The target was a plasmid stabilization system protein from Verrucomicrobiota.

Target sequence: MGGYEVFMHLTVLESVPKSGAQRQRIMNFIRSLREKPDTPGDFLDKDTSLRVRQVKIVGDYAITYWVDAPVKAVMVVDVRLADN

Starting binder sequence: SLSRAGMFNVDAFVAYLPRAQRVARDGSLSEAEKRARYEVIFREMLEVLKIGDPASQRKLTELMIEMA

Computed backbone of the complex, before any changes:
Amino acid sequence: MGGYEVFMHLTVLESVPKSGAQRQRIMNFIRSLREKPDTPGDFLDKDTSLRVRQVKIVGDYAITYWVDAPVKAVMVVDVRLADN
Amino acid sequence: SLSRAGMFNVDAFVAYLPRAQRVARDGSLSEAEKRARYEVIFREMLEVLKIGDPASQRKLTELMIEMA
């Protein structure tokens, strides 16, 4: 019962392409996390907190997310150009 | 809380995109008429997304228009 909910901050949405094939691919991947929240990224990222984050490359972009299993949510925290 | 920081449910946001696109693509509407139509759509969207602070509300509606 019940898939996960996927959340993002509006500043993350600001970094998503606003139209075109890359916007669609990025948003499709993000929304797929409802059904497959345990989708592994291409690599892990560790910030200064205890939280380990998944990073998935989609087109030219890196999408950073982590799973809040107790509340059944995926938190999308960054979308940026993958290089640099 | 995260909701005060402008976190929103992605699926709920995307569900409003077709309605905004229909307004954007309606060649019979003036810019003022489009704004009036957007106001109705976005008020409903912001209630569903539970975004209450005015700055976040304005930014999210601007992003939806940009995506439409």

All structures and outcomes described here were computed, and none was measured experimentally.

## Design 1: F8W

Predicted binding by the F8W variant fell far below that of the starting binder, which remained the incumbent (the best design so far). Phe8, on the binder's strand, had formed a backbone hydrogen bond with target Met8 and packed against target Met8, His9, Leu10 and Leu13. Tryptophan kept the hydrogen bond but packed only against Leu10, and binder Asp11 lost its salt bridge to target Arg31. The larger ring may have fitted poorly.

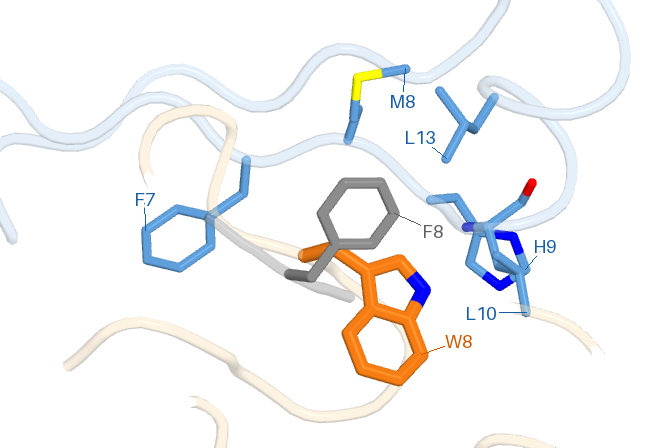
F8W beside target Met8, His9, Leu10 and Leu13, with the old side chain in gray, the new one in orange and target residues in blue. Each close-up shows one of several predicted models, with close polar atoms joined by dashes; the text follows the consensus of the predictions, so the two can differ.

## Design 2: L63F/M67F

The predicted outcome of L63F/M67F was a loss of binding. Both positions, in the binder's third helix, kept their partners: target Leu13 and Glu14 for position 63, and target Leu13, Lys18 and Arg23 for position 67. Phe67 even added a backbone hydrogen bond to Arg23, so the contacts did not explain the decline.

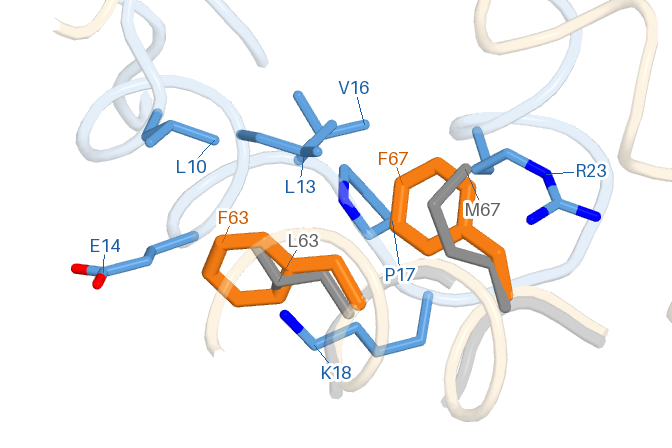
L63F/M67F near target Leu13, Glu14, Lys18 and Arg23.

## Design 3: N9M/D11Y

For the binder carrying N9M/D11Y, modelled association was strongly disfavored relative to the incumbent. No reliable pose emerged. Binder Asn9, on the strand, had hydrogen-bonded to target Glu5, while Asp11, in the first helix, had formed salt bridges with target Arg31 and Arg34. Methionine lacks the polar amide and tyrosine the charge, and either loss could have been responsible.

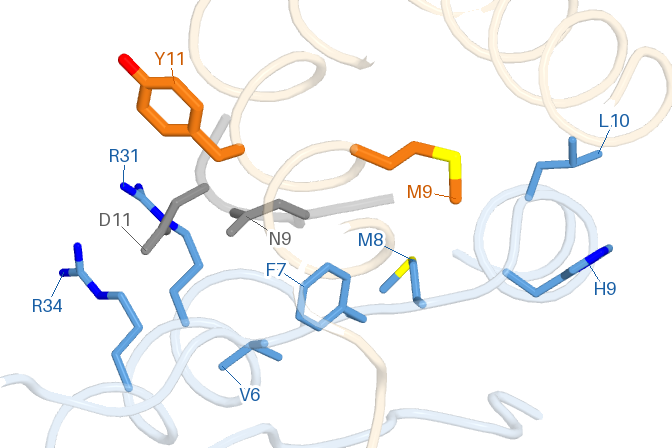
N9M/D11Y laid onto the earlier design's pose, near target Phe7, Arg31 and Arg34.

## Design 4: D11G/K59Y

D11G/K59Y yielded a binder predicted to grip the target far less firmly than the incumbent. Glycine gave up the salt bridges to target Arg31 and Arg34. Tyr59, in the binder's third helix, lay against target Leu13, Glu14 and Lys18 but could not reproduce the lysine's salt bridge to Glu14. The added packing apparently did not make up for removing charge pairs at both sites.

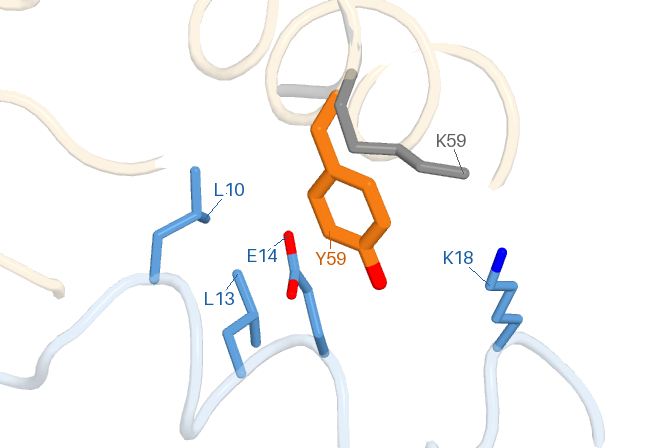
K59Y near target Leu13, Glu14 and Lys18, with the old binder laid onto the new pose.

## Design 5: F8S

F8S in the binder greatly weakened predicted binding. The complex could not be modelled with confidence. Serine has the same backbone hydrogen-bonding groups as phenylalanine, so the result suggested that strand pairing alone was insufficient and that a small polar side chain was ill suited to the surface around target Leu10 and Leu13.

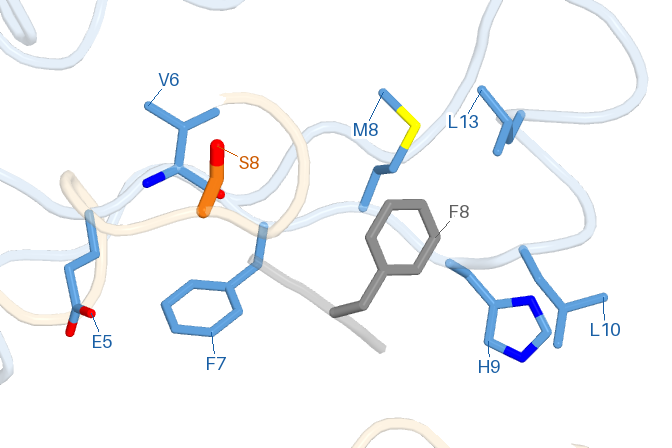
F8S laid onto the earlier design's pose, near target Met8, Leu10 and Leu13.

## Design 6: V14D/K59H

By the model's reckoning, the V14D/K59H variant was a much weaker binder than the incumbent. In the binder's first helix, Asp14 replaced valine's packing against target Arg31 with a salt bridge, while binder Asp11 lost its own bridge to that arginine, perhaps through competition. Binder Val10 also lost contact with target Phe7 and Ile30. His59, probably uncharged, offered target Glu14 a hydrogen bond in place of a salt bridge.

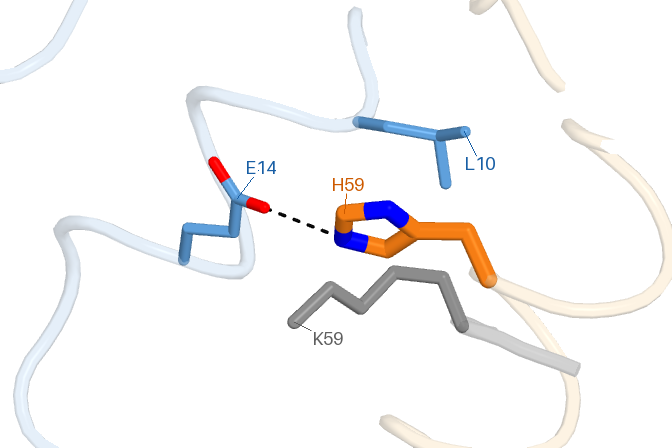
K59H beside target Leu10 and Glu14.

## Design 7: V10P/D11G

Computed binding by the V10P/D11G variant trailed that of the incumbent by a wide margin. Val10, in the binder's first helix, had hydrogen-bonded to the backbone of target Val6 and packed against target Val6, Phe7, Met8 and Ile30. Proline, which has no backbone NH, lost that bond and the Phe7 contact. Gly11 again removed the arginine salt bridges, so the cost could not be assigned to either substitution alone.

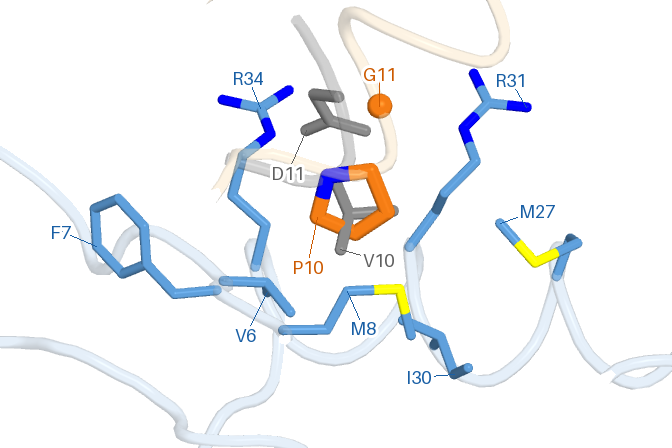
V10P/D11G near target Val6, Met8, Ile30, Arg31 and Arg34.

## Design 8: E66K

The outcome of E66K was no real change in predicted binding, and the substitution was not kept. Near the end of the binder's third helix, lysine rested against target Lys18 as glutamate had. Tolerance of a charge reversal suggested that this contact depended little on electrostatics.

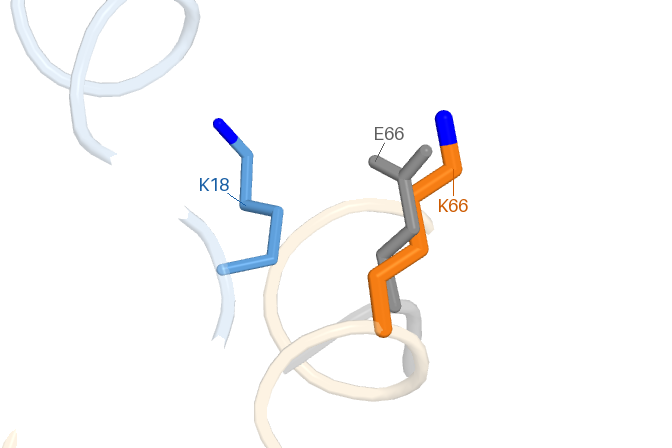
E66K beside target Lys18.

## Design 9: F8H/L60N

With F8H/L60N, predicted association was heavily disfavored relative to the incumbent. No dependable binding geometry was found. Leu60, in the binder's third helix, had only grazed target Leu13, whereas binder Phe8 had packed extensively. Given the F8S result, the polar histidine was a plausible cause, although Asn60 may also have disturbed the binder's fold.

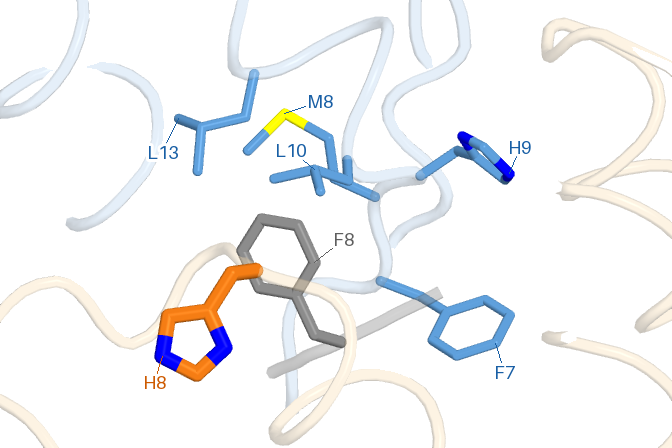
F8H with target Met8, His9, Leu10 and Leu13.

## Design 10: F8W/E66V

F8W/E66V gave a binder expected to hold the target much less firmly than the incumbent. Binder Trp8 again kept its backbone bond to target Met8 but packed only against target Leu10, while binder Val66 preserved the contact with target Lys18. Since F8W alone had produced a large decline, the tryptophan probably accounted for this one.

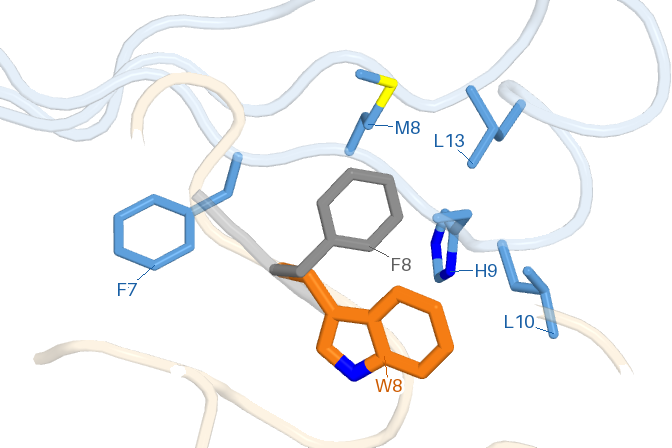
F8W near target Met8, His9, Leu10 and Leu13.

## Design 11: M7Q/K59Y

M7Q/K59Y sharply weakened modelled binding. The variant had no trustworthy pose. Met7, on the binder's strand, had lain against target Phe7, Met8, His9 and Met75, a largely nonpolar surface likely to be a poor match for glutamine's amide. Tyr59 also removed the charge that had paired with target Glu14, leaving the two effects unresolved.

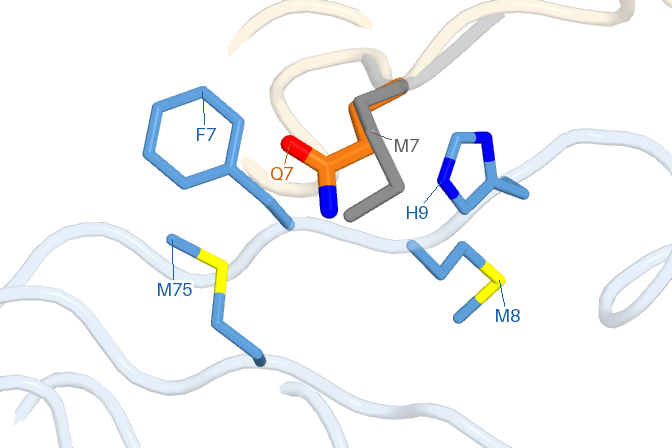
M7Q with target Phe7, Met8, His9 and Met75.

## Design 12: F13L/E66D

The model rated the F13L/E66D variant a far weaker binder than the incumbent. The new leucine in the binder's first helix still touched target Leu13, and binder Asp66 gained a salt bridge to target Lys18. However, binder Asp11 lost its bridge to target Arg31, and binder Met67 its packing against target Arg23. The phenylalanine may have helped position the helices, but neither substitution was tested alone.

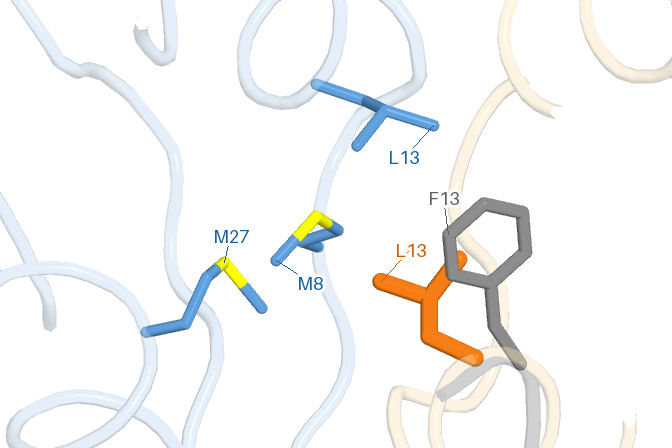
F13L near target Met8, Leu13 and Met27.

## Design 13: F8I/V14I

Predicted binding by the F8I/V14I variant resembled that of the incumbent, which was retained. Binder Ile8 kept the backbone bond to target Met8 but lost the ring's packing, while binder Ile14 reached target Met27 as well as Arg31. The added contact may have offset the loss. Alternatively, position 8 may have needed a moderately sized hydrophobic residue more than any particular side-chain contact.

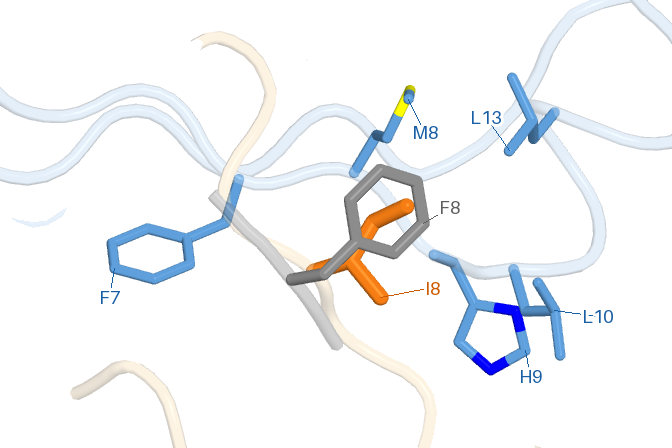
F8I near target Met8, His9, Leu10 and Leu13.

## Design 14: D53N/S56A

The computed outcome of D53N/S56A was essentially unchanged binding, and neither substitution was carried forward. Binder position 53, in a loop, made no persistent target contact as aspartate or asparagine. Position 56, in the third helix, only brushed target Leu10 as serine or alanine. Both appeared peripheral to the interface.

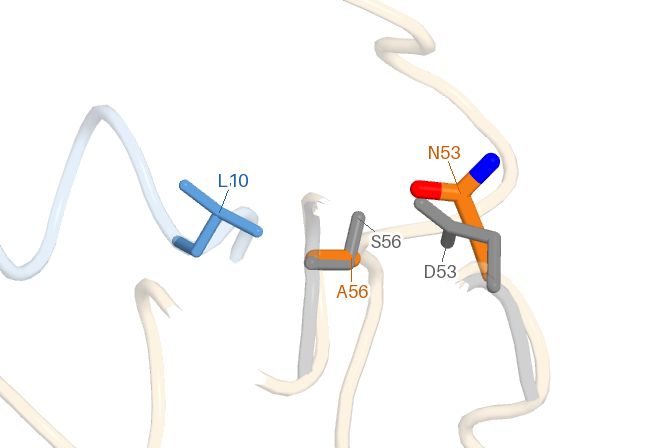
D53N/S56A with target Leu10.

## Design 15: L60A

For the binder carrying L60A, predicted association was on par with the incumbent, which stayed in place. Binder Leu60 had made only glancing contact with target Leu13, and the alanine settled against target Leu10. A large side chain was apparently unnecessary here.

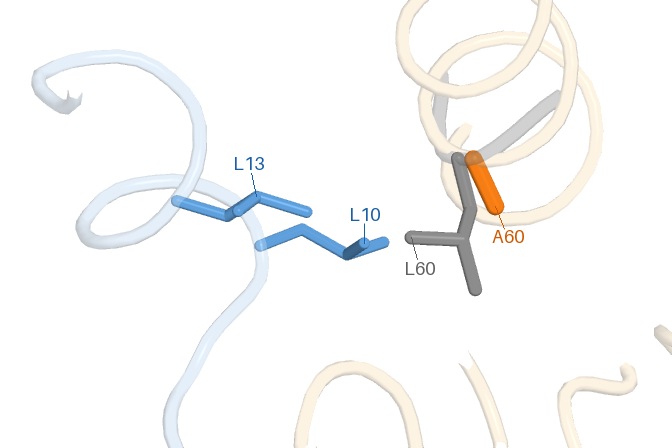
L60A near target Leu10 and Leu13.

## Design 16: G6T/L60W

G6T/L60W produced a binder predicted to grip far less firmly than the incumbent. Gly6, in the loop preceding the binder's strand, had hydrogen-bonded to the backbone of target Leu10. Threonine lost this bond and scarcely touched target His9. Binder Trp60 packed against target Leu10 and Leu13, while binder Phe8 lost contact with Leu10. Threonine's branching may have distorted the loop, or tryptophan may have crowded the interface.

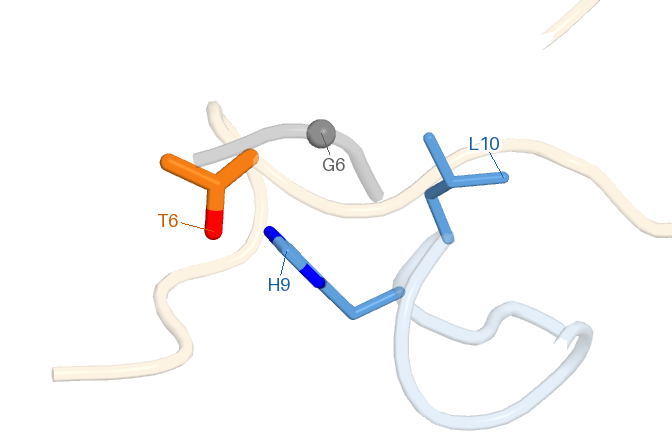
G6T beside target His9 and Leu10.

## Design 17: M7F

M7F in the binder strengthened predicted binding, and this variant became the incumbent. The new phenylalanine kept methionine's contacts with target Phe7, Met8, His9 and Met75 and extended to target Val77. A broad, rigid ring probably covered this nonpolar face of the target's strands more completely. Binder Asp11 lost its packing against target Arg34 but kept its salt bridges.

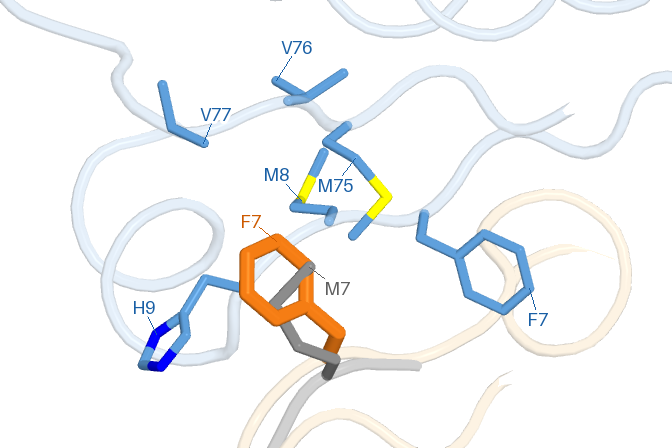
M7F near target Phe7, His9, Met75 and Val77.

## Design 18: L63Y/M67E

By the model's estimate, adding L63Y/M67E made a much weaker binder than the M7F incumbent. Binder Tyr63 kept contact with target Leu13 but exchanged target Glu14 for Arg23. Binder Glu67 formed a salt bridge with Arg23 while losing methionine's packing against target Leu13, Lys18 and Arg23. Together with design 2, this suggested that the patch suited flexible aliphatic side chains, although the two positions were never varied separately.

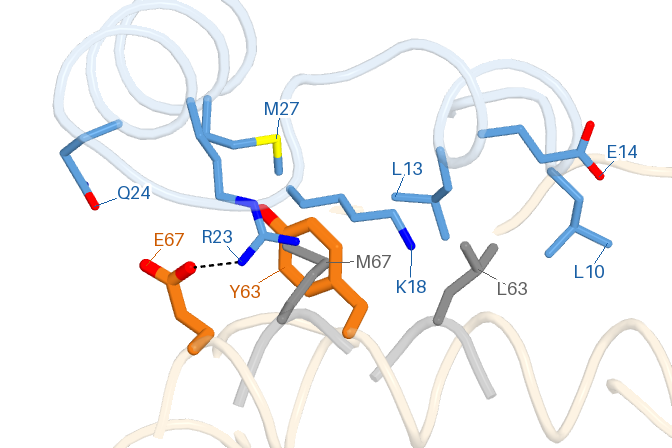
L63Y/M67E near target Leu13, Glu14, Lys18 and Arg23.

## Design 19: G6E/E66I

Predicted binding by the G6E/E66I variant surpassed that of the M7F incumbent, and both substitutions were kept. Binder Glu6 preserved the backbone bond to target Leu10 and added packing and a hydrogen bond with target His9, showing that glycine was not required. Binder Ile66 continued to rest against target Lys18. Binder Leu2 gained contacts with target His9 and Val77, and binder Met67 a backbone hydrogen bond to target Arg23. The new His9 interactions offered a plausible explanation, but the contribution of Ile66 was not isolated.

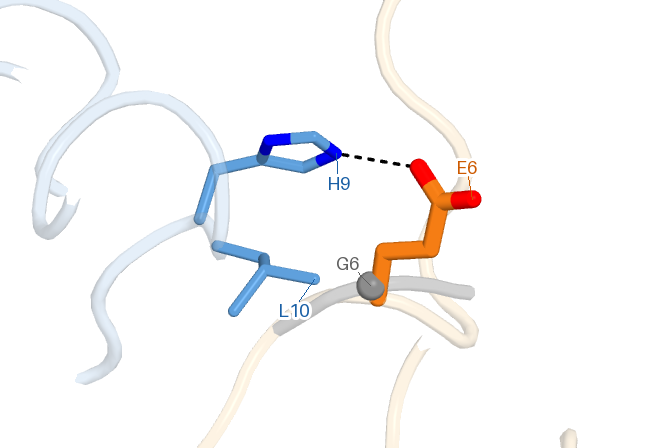
G6E beside target His9 and Leu10.

## Final design and target preferences

The best design overall carried G6E/M7F/E66I. It was predicted to bind far better than the starting binder, with a confidently modelled interface.

Final binder sequence: SLSRAEFFNVDAFVAYLPRAQRVARDGSLSEAEKRARYEVIFREMLEVLKIGDPASQRKLTELMIIMA

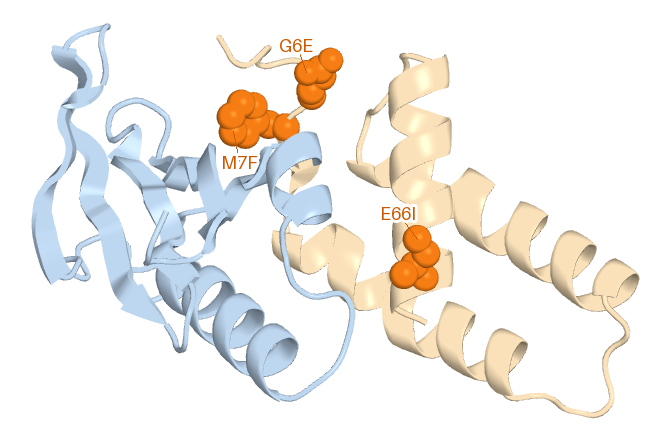
The whole final complex, with the target in pale blue, the binder in pale orange and side chains differing from the start as orange spheres.

The predictions favored a binder that paired with the target's strand, with backbone hydrogen bonds from binder positions 6, 8 and 10 to target Leu10, Met8 and Val6, respectively. Along this segment, they favored phenylalanine at position 7, covering target Met75 and Val77, and a moderately sized hydrophobic residue at position 8 (phenylalanine, or isoleucine when accompanied by V14I). The best design also placed Glu6 against target His9, Asn9 against target Glu5 and Val10 against target Ile30.

Around the strand, the predictions favored keeping binder Asp11 opposite target Arg31 and Arg34, and binder Lys59 opposite target Glu14. They also favored nonpolar packing by binder Phe13, Leu63 and Met67 on target Leu13, and by a valine or isoleucine at position 14 on target Arg31. These preferences were inferred from paired substitutions. Binder positions 53, 56 and 66 tolerated some variation, and position 60 accepted alanine.

The clearest choices to avoid were tryptophan and serine at position 8. Also disfavored, always alongside another substitution, were threonine at 6, glutamine at 7, histidine at 8, proline at 10, aromatic residues at 63 and loss of the charge at 11 or 59. New salt bridges from positions 14, 66 or 67 did not improve predicted binding in designs that lost established contacts.